Researcher: The target is a bacterial DUF4258 domain-containing protein, or possibly one domain of it.

Its sequence: MGPMSPQKEQNVIDIIRSCVSRKSIFWTYHVSMRMAERFVPRQIIFASLDTYEIIESYPDDKYLPSYLIRAEHEEVVFHILFALDRDNDAVRIITTYTPSSEKWEADGRTRRKS

The starting antibody Fv: VH: QVQLQESGPGLVKPSETLSLTCTVSGFSVSDYYNHWVRQAPGKGLEWLGVINDEEETAYNTPFTSRLTISVDTSKNQFSLKLSSVTAADTAVYYCARSVFQVIPHWGQGTLVTVSS VL: EIVLTQSPDFQSVTPKEKVTITCRASQSVGRELHWYQQKPDQSPKLLIKHISTLRSGIPSRFSGSGSGTDFTLTINSLEAEDAATYYCQQARKAPWTFGQGTKLEIK

This is the structural model for those sequences.
């Protein structure tokens, strides 16, 4: 599959938001450990729902299609990598982090060239 | 709308336990990471510890044997107990809530004096 | 433990002058370096997060810069209301630590 159109991208965001709002989320042990290390309560994933924006898409990933979401909570920008598990009508949170200024432009939307 | 307010006795005798409560509003105490920070008179800020959304705690090293942070979800409060206090524990005590690794929300602070 | 050392400890400053406060970390803190302002008898107020991002509502005369272990808070054209103590804070590694503070007074 090639790059996504804006309308298809919005459909994916709506699916992800639906899964999150229904708490249809798989929290892996690895993600839970990283969230604790970075002082990220699970509530922030829910509270930032209306700010979700796809900034990178991997729809043809061999295992599950995945999407890098930019989110914001109380003026803090962070990223969530979701994998879309259509068979279970759920999302898997692969990782979450605050973007580094070394790797990302200031608004957290565009990777810096190295 | 997010508010935190410290309460508790302003005077504590040496060797006794200092006990403070933070009442929060505008959020559920169990949904965020909540901290205690203190400031001795004329001195800088000292991070004491944190309680997370799963009631797990982490304490600054000097306090690991004397400090207990706990939560009461039904009252929307979290608390600090510091045992075996001395005059060195005289400080303004702040409760605070973080967003990720940043602390944008602070209580007004309450002075606790340790004196005979 | 990561130690933060600020310079200067104290400075008396004339209004409209530029003020520079430095913060040096004993080891790299990445982007988890934040600045707080504390006025007399008040709680700390978050000023700048992640080295250089101003909190909403903070005047543009405040700016932050630096990387690795060396960081700077700058106040361009100091105002009388800026008389306060300023703290840097790292949150890269628990225990979270603050600098010893820099007190600014107005001449």
């Amino acid at each position: 599959m090639g790059p996504m159109s804006p309308q298809k991208e919005q459909n994916v965001i709506d699916i992800i938001r639906s899964c999150v709002s229904r708490k249809s989320i798989f929290w892996t042990y690895h993600v839970s450990m990283r969230m604790a290390e970075r002082f990220v309560p699970r509530q922030i994933i829910f509270a930032s729902l209306d700010t979700y924006e796809i900034i990178e898409s991997y729809p043809d990933d061999k295992y599950l299609p995945s999407y890098l979401i930019r989110a914001e909570h109380e003026e803090v920008v962070f990223h969530i990598l979701f994998a879309l598990d259509r068979d279970n009508d759920a999302v898997r949170i692969i990782t979450t982090y605050t973007p580094s200024s070394e790797k990302w432009e200031a608004d957290g939307r565009t990777r810096r060239k190295s | 709308q997010v508010q935190l307010q410290e309460s508790g006795p302003g005077l504590v005798k040496p060797s006794e336990t200092l006990s403070l409560t933070c009442t929060v509003s505008g959020f559920s105490v169990s949904d965020y990471y909540n901290h205690w920070v203190r400031q001795a008179p004329g001195k800088g800020l000292e991070w004491l510890g944190v309680i997370n959304d799963e009631e797990e705690t982490a304490y600054n090293t000097p306090f690991t044997s004397r400090l207990t942070i706990s939560v009461d979800t039904s009252k929307n409060q979290f608390s600090l107990k510091l045992s075996s206090v001395t005059a060195a524990d005289t400080a303004v005590y702040y409760c605070a809530r973080s967003v990720f690794q940043v602390i944008p929300h602070w209580g007004q602070g309450t002075l606790v004096t340790v004196s005979s | 433990e990561i130690v933060l050392t600020q310079s200067p400890d104290f400075q008396s400053v004339t209004p409209k002058e530029k003020v520079t406060i430095t913060c040096r970390a004993s080891q790299s803190v990445g982007r988890e370096l934040h600045w707080y302002q504390q006025k007399p008898d008040q709680s700390p107020k978050l000023l700048i997060k992640h080295i250089s991002t101003l909190r909403s509502g903070i005047p543009s005369r405040f700016s932050g810069s630096g990387s690795g272990t060396d960081f700077t808070l700058t106040i361009n054209s100091l105002e009388a209301e800026d008389a306060a103590t300023y703290y840097c804070q790292q949150a890269r590694k628990a225990p979270w630590t603050f600098g010893q503070g820099t007190k600014l007074e107005i001449k």

Where do they meet?

Modeller: The site centres on the loop carrying F39, V40 and P41, and on a nearby stretch that includes acidic E74 and E75 and hydrophobic V76 and F78. Target residues take no prefix, while H: and L: mark the antibody's heavy and light chains, each numbered sequentially. All structures and binding effects here are computed, not measured.

Researcher: With the starting design as the reference, what does H:F100L do?

Modeller: H:F100, in CDR-H3, rests against V40, I44, V76, F78 and T98. Predicted binding is unchanged, so the reference stays. Leucine keeps all those contacts except T98, which suggests this hydrophobic patch does not require an aromatic ring.

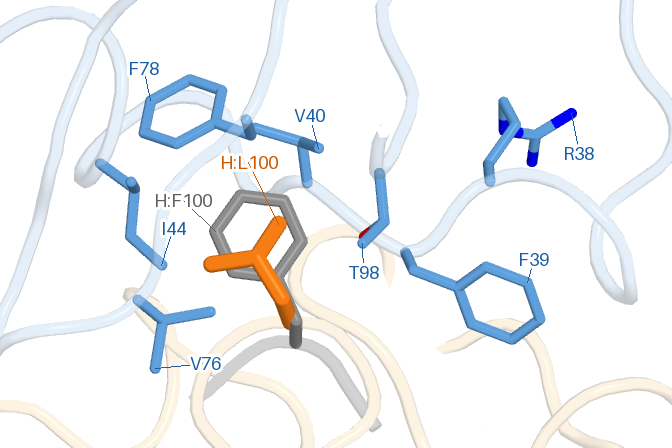
H:F100L near V40, I44, V76 and F78, with the old side chain gray, the new one orange and target residues blue. The close-ups each come from a single predicted structure, whose polar contacts are dashed; only those that persist from model to model count as bonds in the text.

Researcher: And L:R31N, in CDR-L1?

Modeller: The arginine hydrogen-bonds to the P99 backbone and lies against P99 and S100. The variant ranks better and becomes the reference. Asparagine retains the hydrogen bond and the S100 contact, while H:E56 gains contact with M35. A shorter side chain may make the same bond with less loss of flexibility.

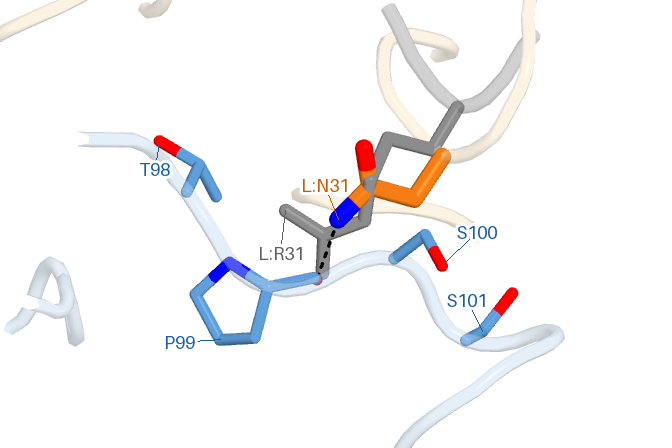
L:R31N beside P99, S100 and S101.

Researcher: What about L:A91I?

Modeller: This CDR-L3 alanine has no consistent contact with the target. The substitution is expected to hurt and is dropped. Isoleucine makes no steady contact either, while H:Y32 loses I44 and H:Y33 loses R34. The added bulk may displace neighbouring loops.

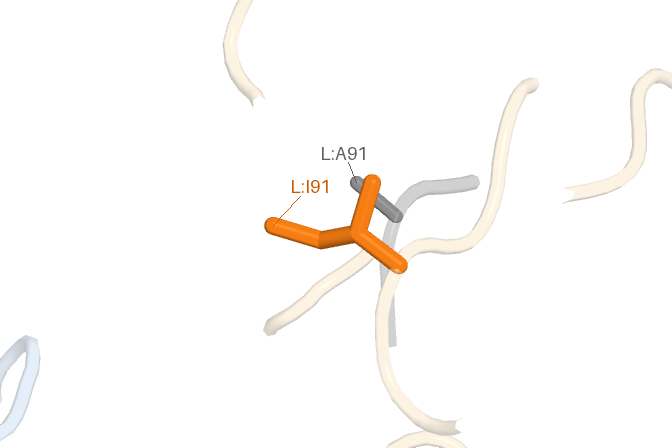
L:A91I, with no target residue close enough to draw.

Researcher: How does H:R97S fare?

Modeller: H:R97, in CDR-H3, forms a salt bridge with E74. Predicted binding is greatly reduced, so arginine stays. The variant cannot be placed reliably on the target, leaving no contacts to interpret, but losing the charge pair is a plausible cause.

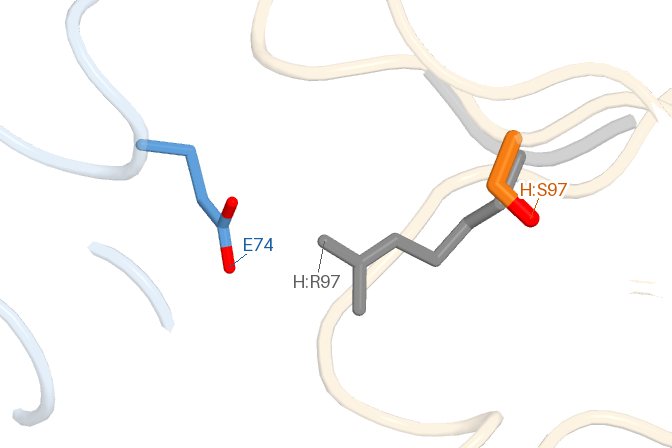
H:R97S next to E74.

Researcher: What happens with L:R92F?

Modeller: This CDR-L3 arginine makes a salt bridge with E37. The variant ranks about level and is not kept. Phenylalanine finds no lasting partner, and heavy-chain contacts with R34 and M35 disappear. The E37 bridge therefore seems dispensable.

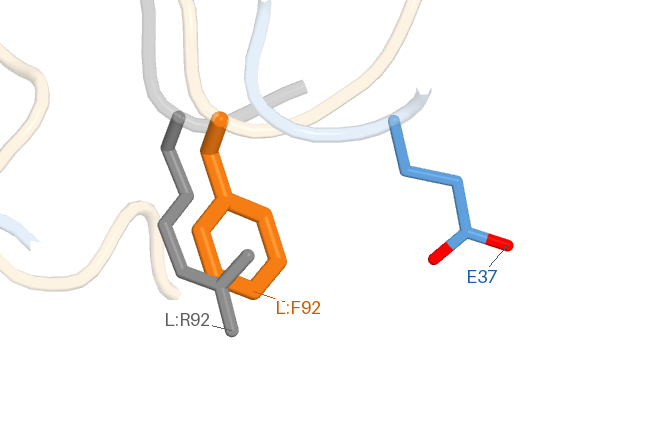
L:R92F next to E37.

Researcher: And H:R97Y?

Modeller: It again replaces the arginine paired with E74. The result is a poorer predicted binder, and the reference stands. Tyrosine only grazes E74. Elsewhere, contacts form with F39 and V76 and are lost with R34 and M35, a trade that apparently cannot make up for the missing charge.

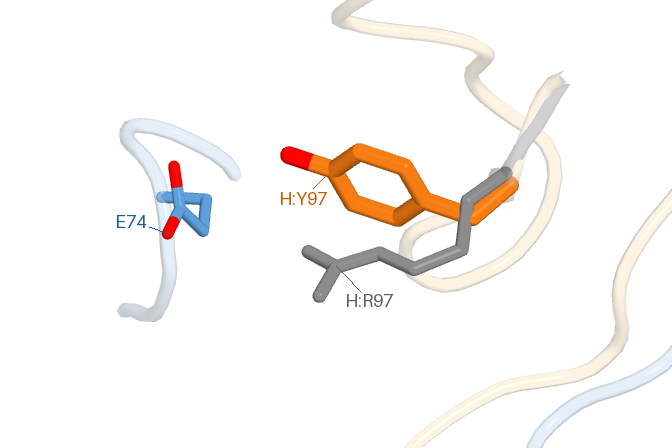
H:R97Y next to E74.

Researcher: What does H:A58Y do in CDR-H2?

Modeller: The alanine just brushes M35. This step ranks far better and gives the new reference. Yet tyrosine has no steady target contact in this model. H:W47 gains F39, while H:Y32 loses I44 and H:Y33 loses R34. These shifts do not explain so large a gain.

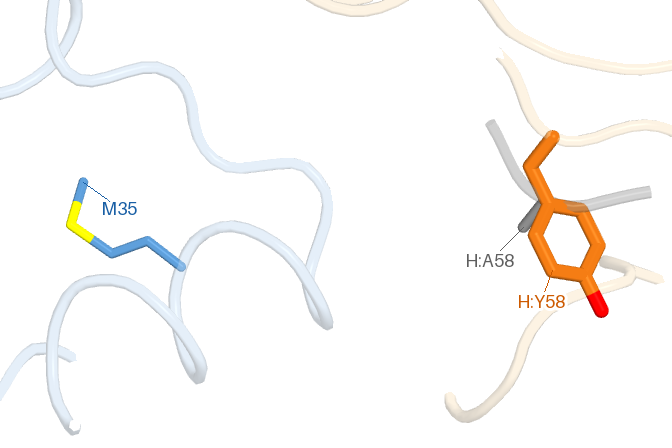
H:A58Y near M35.

Researcher: How about the pair H:Y33N/L:A94L?

Modeller: H:Y33, in CDR-H1, lies against F39 and P41, and L:A94, in CDR-L3, lightly touches F39. Together the substitutions are predicted to impair binding, and the pair is set aside. Both new residues contact F39, but asparagine does not reach P41, and H:W47 loses F39. Removing the ring beside the proline may matter, though this step cannot separate the two effects.

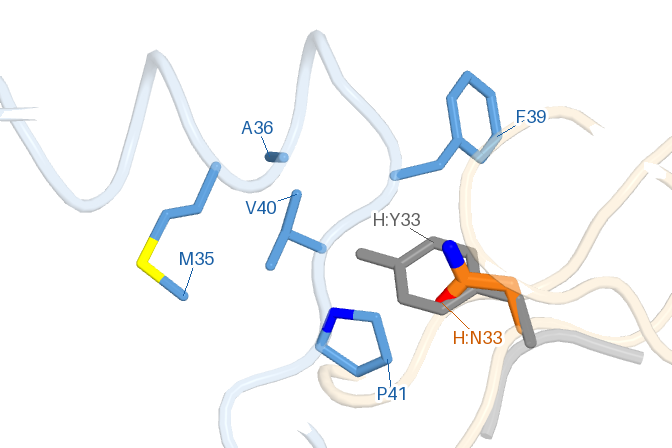
H:Y33N near F39, V40 and P41.

Researcher: What about L:E32L?

Modeller: This CDR-L1 glutamate forms a salt bridge with R38. Predicted binding is improved, and the substitution joins the reference. Leucine settles against T98. In CDR-H3, H:F100 exchanges V76 for T96 and Y97, H:V102 picks up V76, and H:V99 loses E74. Nonpolar packing may suit this spot better than a charge that must shed water to pair.

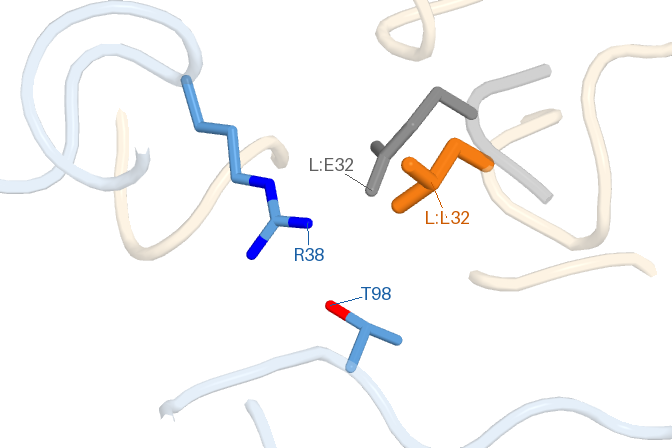
L:E32L with R38 and T98.

Researcher: And H:F100V on that reference?

Modeller: The phenylalanine now touches V40, F78, T96 and Y97. The ranking hardly moves, so the reference is retained. Valine contacts V40, V76 and F78. Other heavy-chain residues gain contacts with R38 and M35 and lose some with F39 and V40. Again, a smaller hydrophobic side chain appears sufficient.

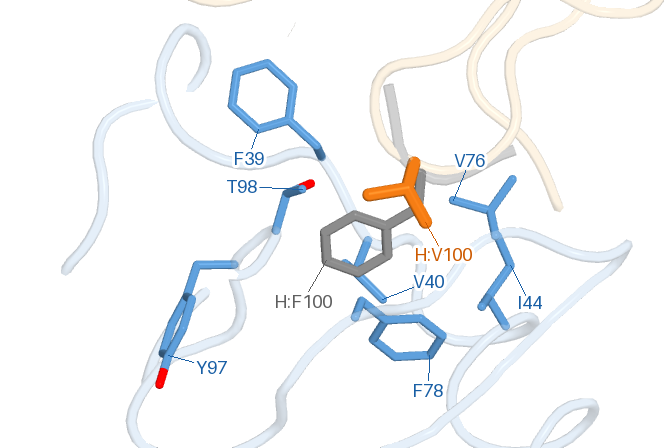
H:F100V among V40, V76, F78 and Y97.

Researcher: What does L:A94L do alone?

Modeller: In this reference the alanine sits against F39. The variant ranks far worse and is not adopted. Leucine also touches F39, but H:W47 and H:Y58, which reach that ring in the reference, lose it, and H:Y33 loses V40. Although CDR-H3 gains contacts, leucine may disturb the packing around F39 in this particular background.

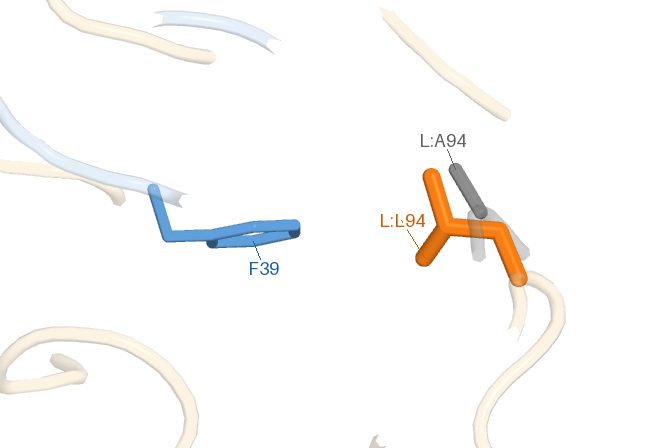
L:A94L beside F39.

Researcher: How does H:E56D compare?

Modeller: This CDR-H2 glutamate has no stable target partner in the reference. Predicted binding is unchanged, and glutamate stays. Aspartate has no partner either and carries the same charge, which probably explains the tie.

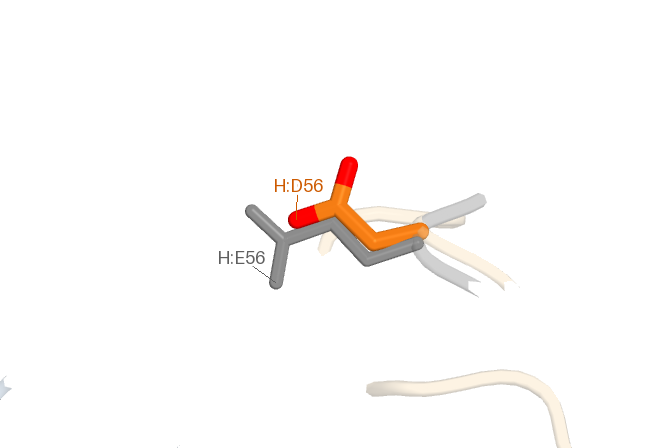
H:E56D, with no target residue near enough to show.

Researcher: And H:V99I?

Modeller: The valine, in CDR-H3, nestles against H73 and V76. The substitution is expected to hurt badly and is dropped. Isoleucine keeps those contacts and adds E74, but H:W47 and H:Y58 lose F39, and H:F100 loses T96. The fit may be so tight that one extra carbon shifts the wider interface.

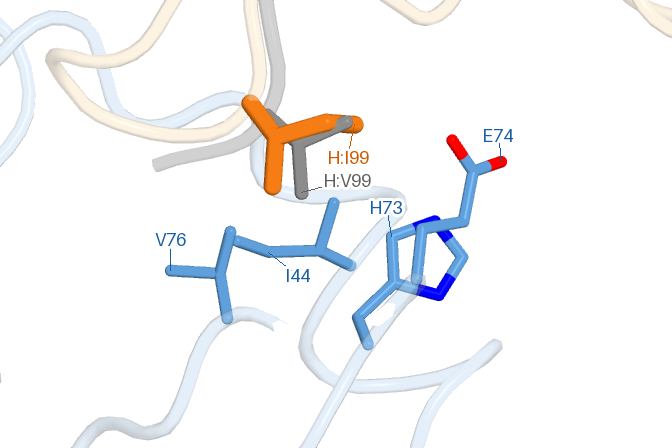
H:V99I near H73, E74 and V76.

Researcher: What about H:F100V/L:A94L together?

Modeller: H:F100 starts against V40, F78, T96 and Y97, and L:A94 against F39. The combination is a better predicted binder and becomes the reference, although the valine alone is neutral and the leucine alone ranks far worse. Valine contacts V40, V76 and F78, and leucine now reaches A36 as well as F39. As with valine alone, H:Y33 hydrogen-bonds to the R38 backbone and H:N52 meets M35, while H:W47 and H:V50 leave F39. The smaller residue may let the target settle in a position that accommodates leucine.

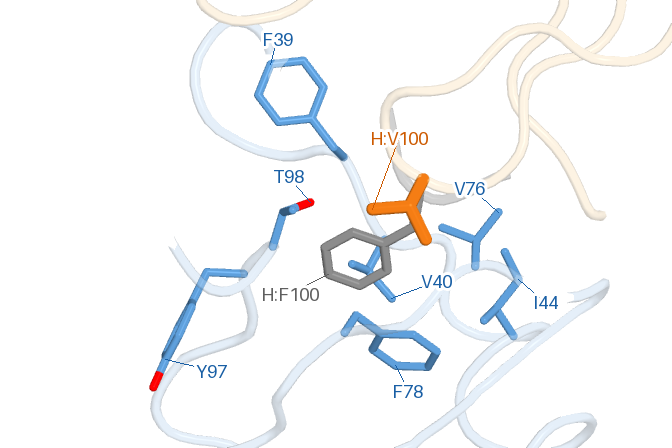
H:F100V, from the paired substitution, near V40, V76 and F78.

Researcher: What does H:Q101F do?

Modeller: This CDR-H3 glutamine lies against F39 and hydrogen-bonds to T98. Predicted binding is sharply reduced, so glutamine stays. Phenylalanine keeps the F39 contact but cannot make the hydrogen bond, and H:Y58 loses contact with A36. Both the lost bond and the added bulk could contribute, and new light-chain contacts with T98 and E75 apparently do not compensate.

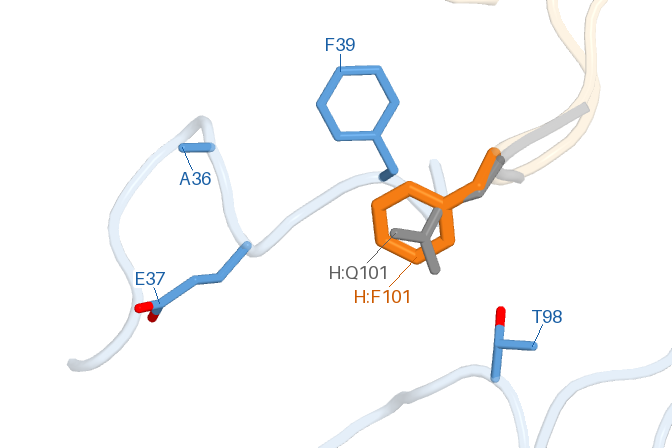
H:Q101F near A36, F39 and T98.

Researcher: Which design ranks best overall?

Modeller: The one carrying H:A58Y/H:F100V/L:R31N/L:E32L/L:A94L. It ranks far better than the start, and its interface is predicted with confidence.

Its sequence: VH: QVQLQESGPGLVKPSETLSLTCTVSGFSVSDYYNHWVRQAPGKGLEWLGVINDEEETYYNTPFTSRLTISVDTSKNQFSLKLSSVTAADTAVYYCARSVVQVIPHWGQGTLVTVSS VL: EIVLTQSPDFQSVTPKEKVTITCRASQSVGNLLHWYQQKPDQSPKLLIKHISTLRSGIPSRFSGSGSGTDFTLTINSLEAEDAATYYCQQARKLPWTFGQGTKLEIK

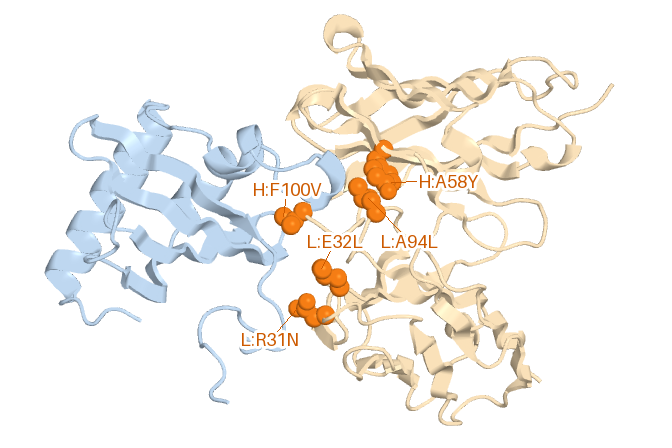
The final complex, with the target pale blue, the binder pale orange and side chains that differ from the start as orange spheres.

Researcher: So what does this target want from a binder?

Modeller: The predictions favor a hydrophobic centre with specific polar partners around it. In the best design, H:Y33, H:Q101, L:L94 and L:W96 surround F39, while H:V100 covers V40, V76 and F78. Positive charges meet the acidic edge, with H:R97 at E74 and L:K49 at E75. They also favor asparagine at L:31 by the P99 backbone, leucine at L:32 against T98, and tyrosine at H:58, which ends up against M35 and A36.

They argue against removing the charge at H:97, enlarging H:V99 or L:A91 to isoleucine, or trading the hydrogen-bonding H:Q101 for phenylalanine. Position H:100 tolerates several hydrophobic sizes, but leucine at L:94 is favored only alongside valine there, so those positions are best chosen together.